Reading the interface between a nanobody and a Fur family regulator

The surface this nanobody covers is a helical stretch near the N-terminus of a Fur family transcriptional regulator from Sulfurimonas sp., together with a second helix end and nearby loops. It mixes hydrophobic side chains with polar and charged ones. Every structure and binding change here is a computer prediction, and none has been measured.

Target sequence: MPLESTERYIDLFCSMLKSDKLKCTPIRQDILRAFFKSGHLSIEEILNQVKASKQSVYSTLKLLLSYKIITKQTSNKNIFYELTRGNDHYHLICSRCCEHVEFSDSELIELIDSLAIKKNFKTNKLDIALYGLCEKCDIDN

Starting nanobody: DVQLQASGGGSVQAGGSLRLSCVASQNVSSFDLLGWYRQVPGSQRERVALILFGVPNYAGSVEGRFTISRDNAKNSIYLQMNNLKPEDSAVYYCRAWSGGDYWGQGTQVTVSS

Numbering runs sequentially along each chain, with no antibody scheme. Each candidate is built on the current lead and compared with it, beginning with the starting nanobody.

The first candidate changes leucine 33 to tyrosine in CDR1, where the leucine rests against the target's Leu12 and Met16. The substitution probably lowers predicted affinity. No reliable binding position emerges, perhaps because a phenol ring is too bulky for this spot.

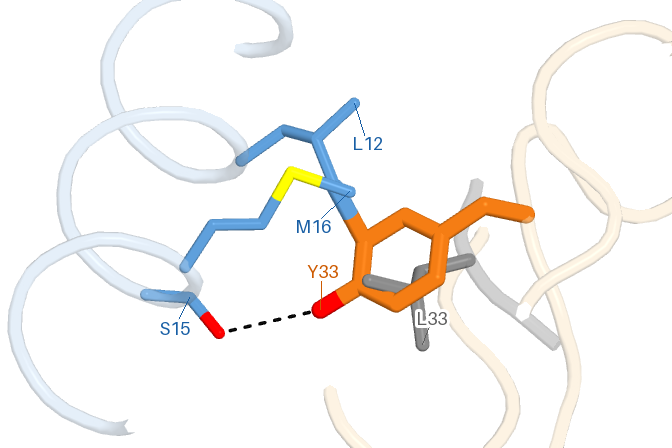
Leucine 33 to tyrosine near target Leu12, Ser15 and Met16, with the old side chain gray, the new one orange and target residues blue. In every panel, a dashed line is a polar contact in that particular model; only those that persist from model to model count as bonds in the text.

Next is valine 28 to isoleucine, at a CDR1 position with no consistent target contact. Compared with the current lead, computed affinity is about unchanged. Isoleucine also stays clear of the target, so its extra carbon apparently has nothing to work with. Valine stays.

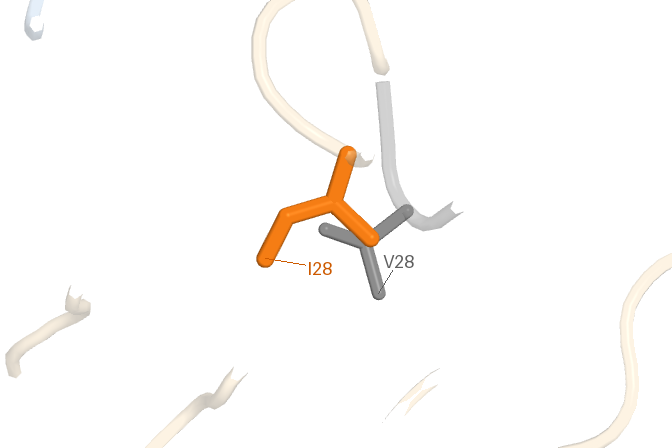
Valine 28 to isoleucine, with no target residue close enough to draw.

A CDR2 candidate combines phenylalanine 53 to isoleucine with glycine 54 to leucine. The phenylalanine lies against the target's Tyr9 and Leu12, while the glycine backbone hydrogen-bonds to its Asn87. The pair is predicted to reduce affinity. The complex becomes uncertain, and this result alone cannot say which substitution is responsible.

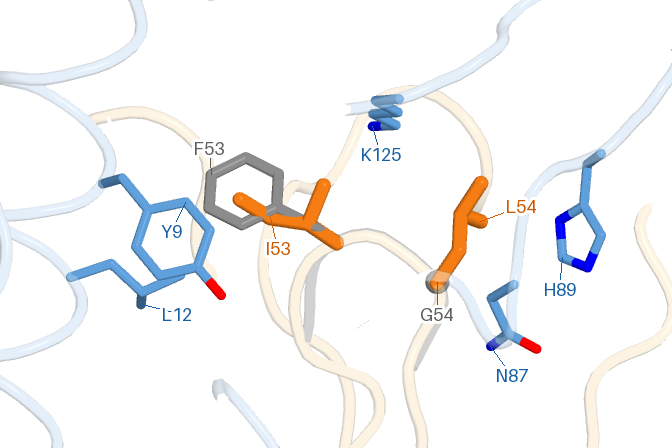
Phenylalanine 53 to isoleucine and glycine 54 to leucine, with target Tyr9, Leu12 and Asn87.

Now phenylalanine 53 to isoleucine is tried alone, replacing that same ring beside target Tyr9 and Leu12. It seems to help modelled binding and becomes the current lead. Isoleucine keeps the Tyr9 contact and trades Leu12 for the target's Leu3, which may offer a better hydrophobic fit. That points to leucine 54 as the previous problem, plausibly because the loop needs glycine's small size or flexibility.

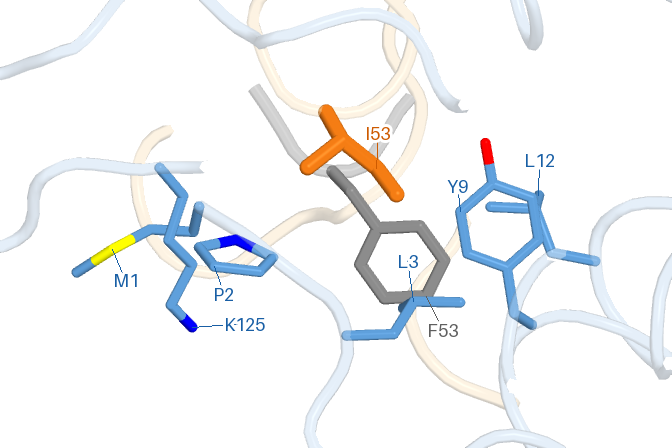
Phenylalanine 53 to isoleucine, with target Leu3, Tyr9 and Leu12.

In CDR3, arginine 95 to phenylalanine replaces a side chain that hydrogen-bonds to the target's Ser15 and Ser19. The current lead is expected to remain the better binder by a wide margin. The variant has no dependable placement, and a phenyl ring cannot donate those hydrogen bonds.

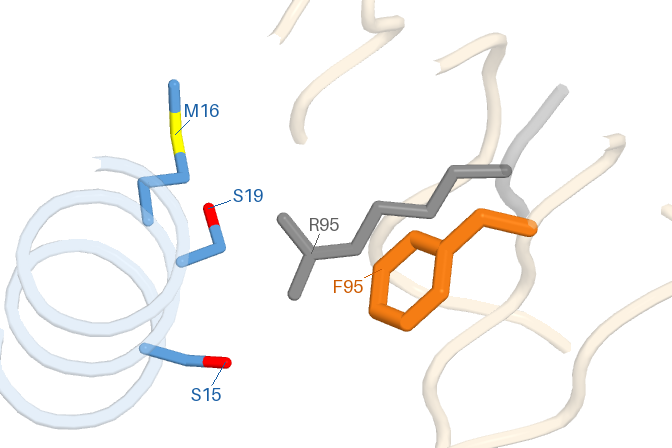
Arginine 95 to phenylalanine, with target Ser15, Met16 and Ser19.

The next candidate pairs arginine 95 to histidine, at the same serine contacts, with glycine 99 to lysine, where CDR3 only grazes the target's Arg8. The model suggests a steep drop in affinity and leaves the complex unresolved. Histidine may fall short of the serines, or lysine may repel Arg8.

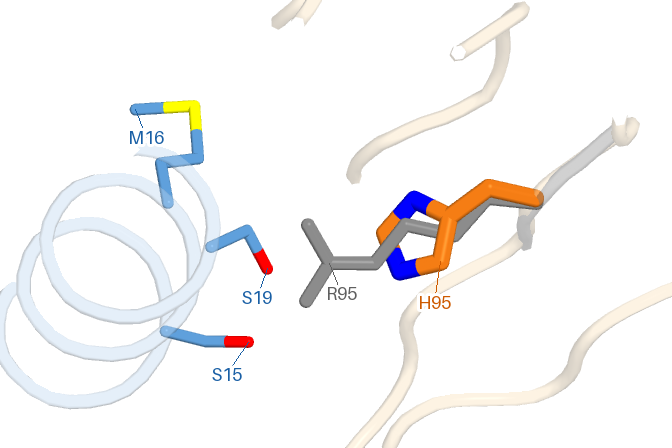
Arginine 95 to histidine, with target Ser15, Met16 and Ser19.

Arginine 95 to histidine by itself tests the link to target Ser15 and Ser19 directly. Against the current lead, it shows a large predicted loss, again without a settled pose. The lysine is therefore unnecessary to explain the previous result. Histidine can hydrogen-bond, but probably lacks arginine's reach and multiple donors.

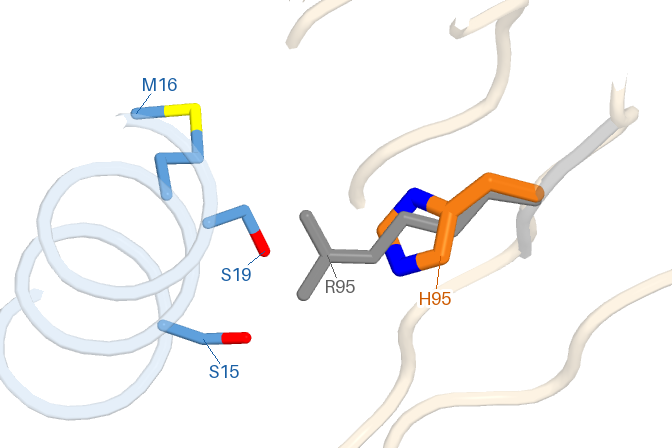
Arginine 95 to histidine alone, beside target Ser15, Met16 and Ser19.

Isoleucine 53 to valine comes together with serine 98 to arginine in CDR3. The isoleucine touches target Leu3 and Tyr9, and the serine backbone hydrogen-bonds to target Arg8. This combination enhances computed affinity, and both substitutions enter the current lead. Valine retains only Tyr9, and the new arginine hardly meets Arg8, so the local contacts don't explain the gain. Hydrogen bonds do appear elsewhere, from binder Asn72 to target Glu102 and binder Asp101 to target Ser15. Neither substitution can be credited individually.

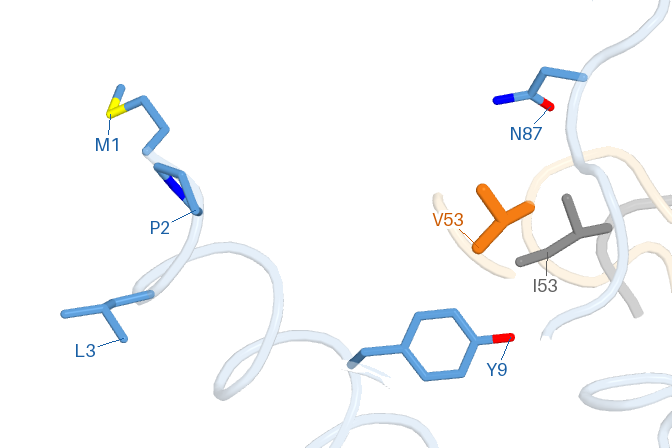
Isoleucine 53 to valine, with target Leu3, Tyr9 and Asn87.

Another candidate joins leucine 33 to arginine with asparagine 57 to glutamine. The leucine covers target Leu12 and Met16. The CDR2 asparagine touches target Tyr67 and Lys68 and hydrogen-bonds to the Tyr67 backbone. Together they seem to hurt predicted binding badly, leaving no trustworthy pose. A charge against hydrophobic residues is a reasonable suspect, although the longer glutamine could contribute.

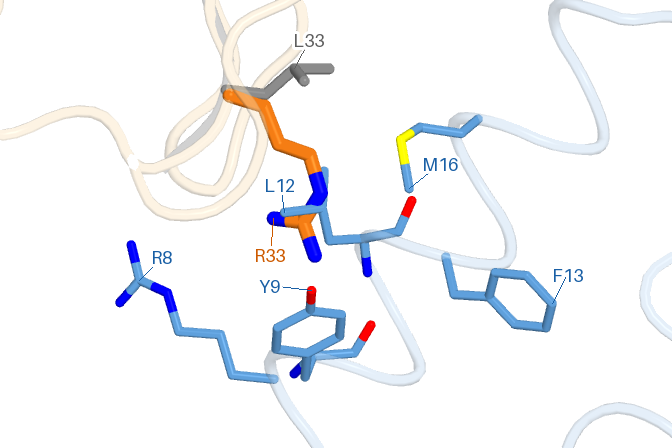
Leucine 33 to arginine, with target Tyr9, Leu12, Phe13 and Met16.

Tryptophan 97 to phenylalanine alters a CDR3 ring that spans the target's Arg8, Asp11, Leu12 and Ser15 and hydrogen-bonds to that serine. The current lead should, by prediction, bind far better. The variant's position is uncertain. Phenylalanine offers less surface and no ring NH, and either difference could matter.

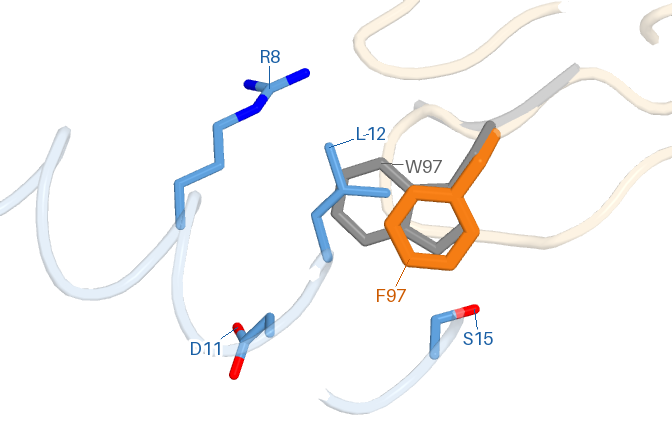
Tryptophan 97 to phenylalanine, with target Arg8, Asp11, Leu12 and Ser15.

Leucine 33 to phenylalanine is then combined with arginine 95 to leucine, changing the contacts with target Leu12 and Met16 and with Ser15 and Ser19, respectively. Per the model, affinity probably falls sharply. No convincing complex forms. Leucine cannot replace arginine's hydrogen bonds, and the ring may crowd the helix, but the effects aren't separated here.

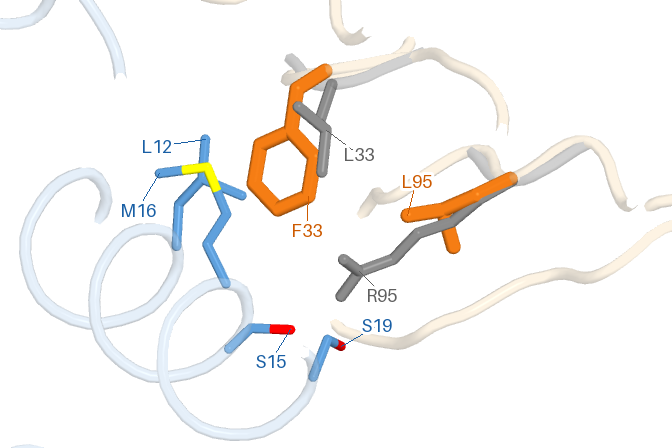
Leucine 33 to phenylalanine and arginine 95 to leucine, with target Leu12, Ser15, Met16 and Ser19.

Leucine 33 to isoleucine moves just one branch of the side chain facing target Leu12 and Met16. Relative to the current lead, predicted affinity is much lower. Both contacts survive, but others rearrange. Binder Arg95 loses its bond to Ser19, Asn57 leaves Lys68, and Asn72 releases Glu102. Binder Tyr37 gains a bond to target Ser19 and binder Leu50 meets Met16, apparently without compensating. Branching nearer the backbone may shift how the whole nanobody sits.

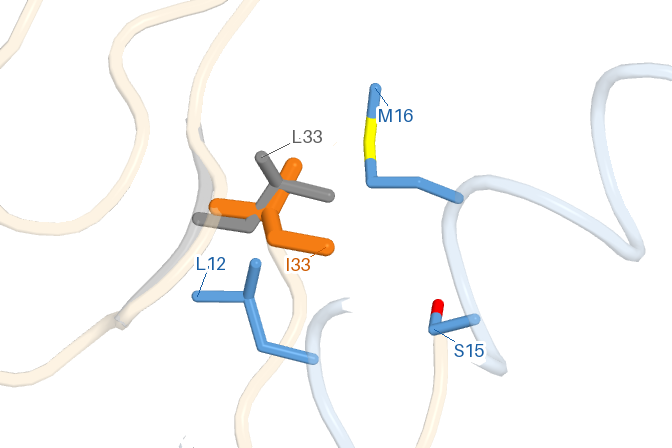
Leucine 33 to isoleucine, with target Leu12, Ser15 and Met16.

Leucine 33 to phenylalanine alone puts a ring at the same Leu12 and Met16 patch on the target. It is a strongly affinity-reducing change in the calculation, with no well-defined pose. Taken with tyrosine and isoleucine, this suggests that leucine's particular shape matters beyond its hydrophobicity.

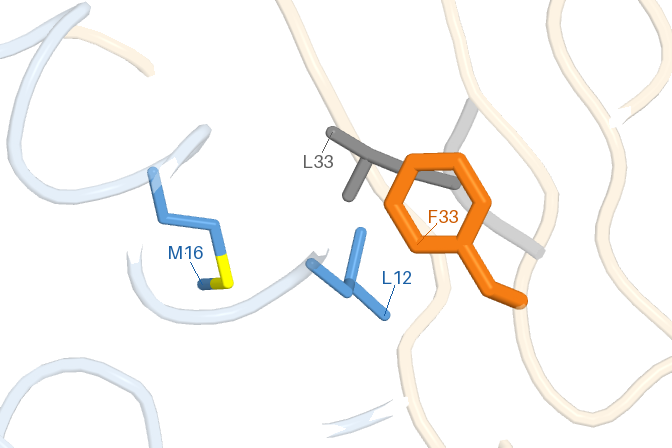
Leucine 33 to phenylalanine, with target Leu12 and Met16.

Glycine 54 to alanine and glycine 99 to leucine add side chains at positions that only brush target Asn87 and Arg8, respectively. The pair seems to hurt modelled binding. Alanine remains marginal, while leucine now rests on Arg8. However, binder Arg98 also comes close to that positive target residue, and the bond from binder Asn72 to target Glu102 disappears. Charge repulsion or reduced loop flexibility could outweigh the added packing.

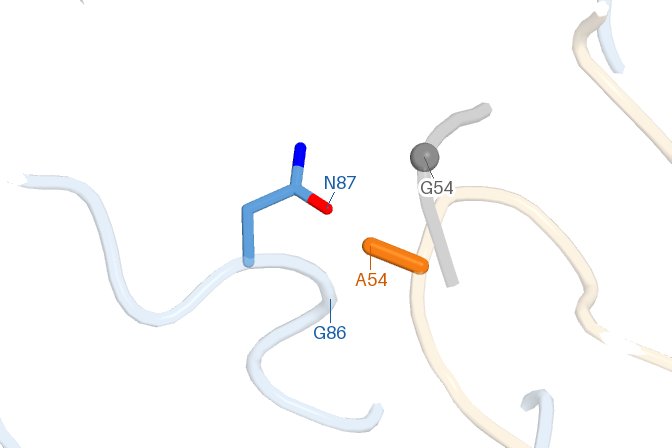
Glycine 54 to alanine, with target Gly86 and Asn87.

Arginine 95 to tyrosine accompanies glycine 99 to phenylalanine, replacing the partner of target Ser15 and Ser19 and the glycine skimming target Arg8. The current lead is expected to bind much better than this candidate, which cannot be placed with confidence. Tyrosine's hydroxyl may be a poor stand-in for arginine, though the second ring clouds the interpretation.

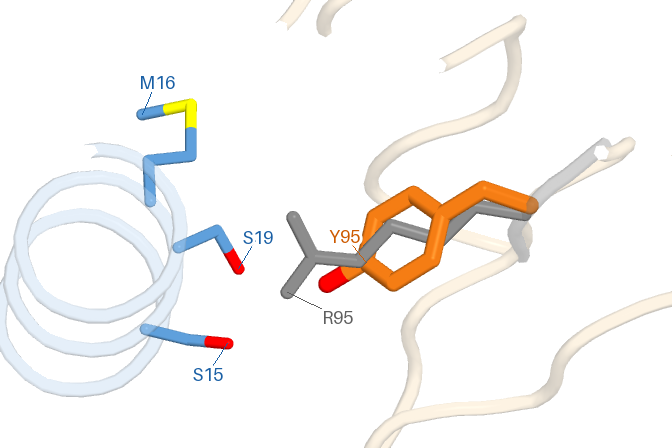
Arginine 95 to tyrosine, with target Ser15, Met16 and Ser19.

Back in CDR2, valine 53 to tyrosine is paired with asparagine 57 to serine. Valine touches target Tyr9, while asparagine contacts target Tyr67 and Lys68, including the Tyr67 backbone bond. The model indicates a likely boost in affinity, and both substitutions join the current lead. Tyrosine reaches Tyr9 and Leu12, serine keeps only Lys68, and binder Val55 now meets Lys68 too. Broader packing may outweigh the lost hydrogen bonds to Tyr67 and, from binder Asn72, to Glu102. Neither substitution is tested alone.

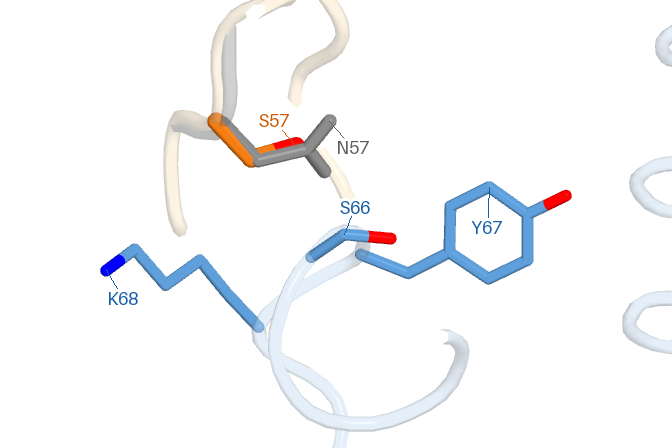
Asparagine 57 to serine, with target Ser66, Tyr67 and Lys68.

Tryptophan 97 to leucine replaces the ring lying across target Arg8, Asp11, Leu12 and Ser15. Compared with the current lead, the candidate shows a large computed loss of affinity and no clear binding position. As with phenylalanine, a smaller side chain probably covers too little of the helix.

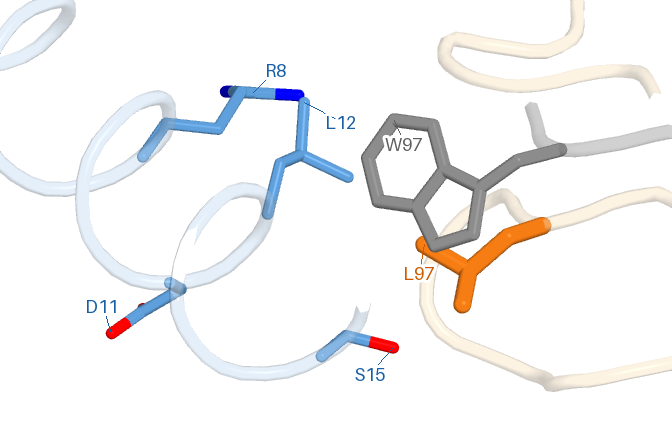
Tryptophan 97 to leucine, with target Arg8, Asp11, Leu12 and Ser15.

The best design overall carries phenylalanine 53 to tyrosine, asparagine 57 to serine and serine 98 to arginine. It is predicted to bind far better than the starting nanobody, with moderate confidence in the interface.

Final nanobody: DVQLQASGGGSVQAGGSLRLSCVASQNVSSFDLLGWYRQVPGSQRERVALILYGVPSYAGSVEGRFTISRDNAKNSIYLQMNNLKPEDSAVYYCRAWRGGDYWGQGTQVTVSS

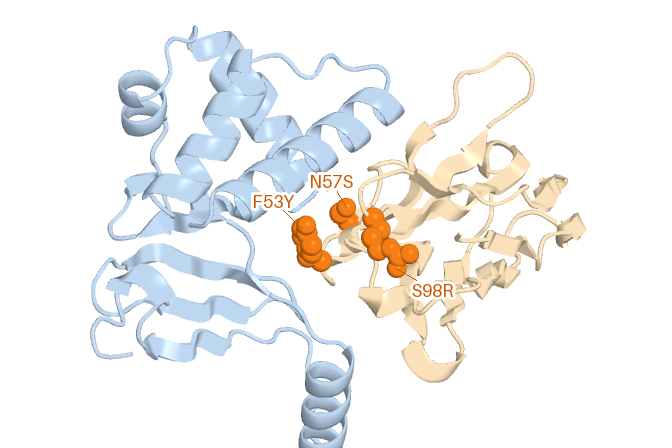
The final complex, with the target pale blue, the binder pale orange and side chains that differ from the start as orange spheres.

For this target, the predictions favor three binder anchors along the N-terminal helix: leucine at 33 against Leu12 and Met16, a long hydrogen-bonding arginine at 95 for Ser15 and Ser19, and a broad tryptophan at 97 across Arg8 to Ser15. Around them, binder Leu52 adds hydrophobic contact, and binder Asp32, Arg47 and Arg70 form salt bridges with target Arg8, Asp20 and Asp88, although these positions are untested.

The more adaptable spots are in CDR2. Position 53 accepts aliphatic or aromatic side chains that meet target Tyr9, and a small serine at 57 works alongside tyrosine 53. The predictions argue against reshaping the three anchors, even conservatively, and against bulk at glycine 54. Glycine 99 is also best left alone on present evidence, though it only ever changes in combination.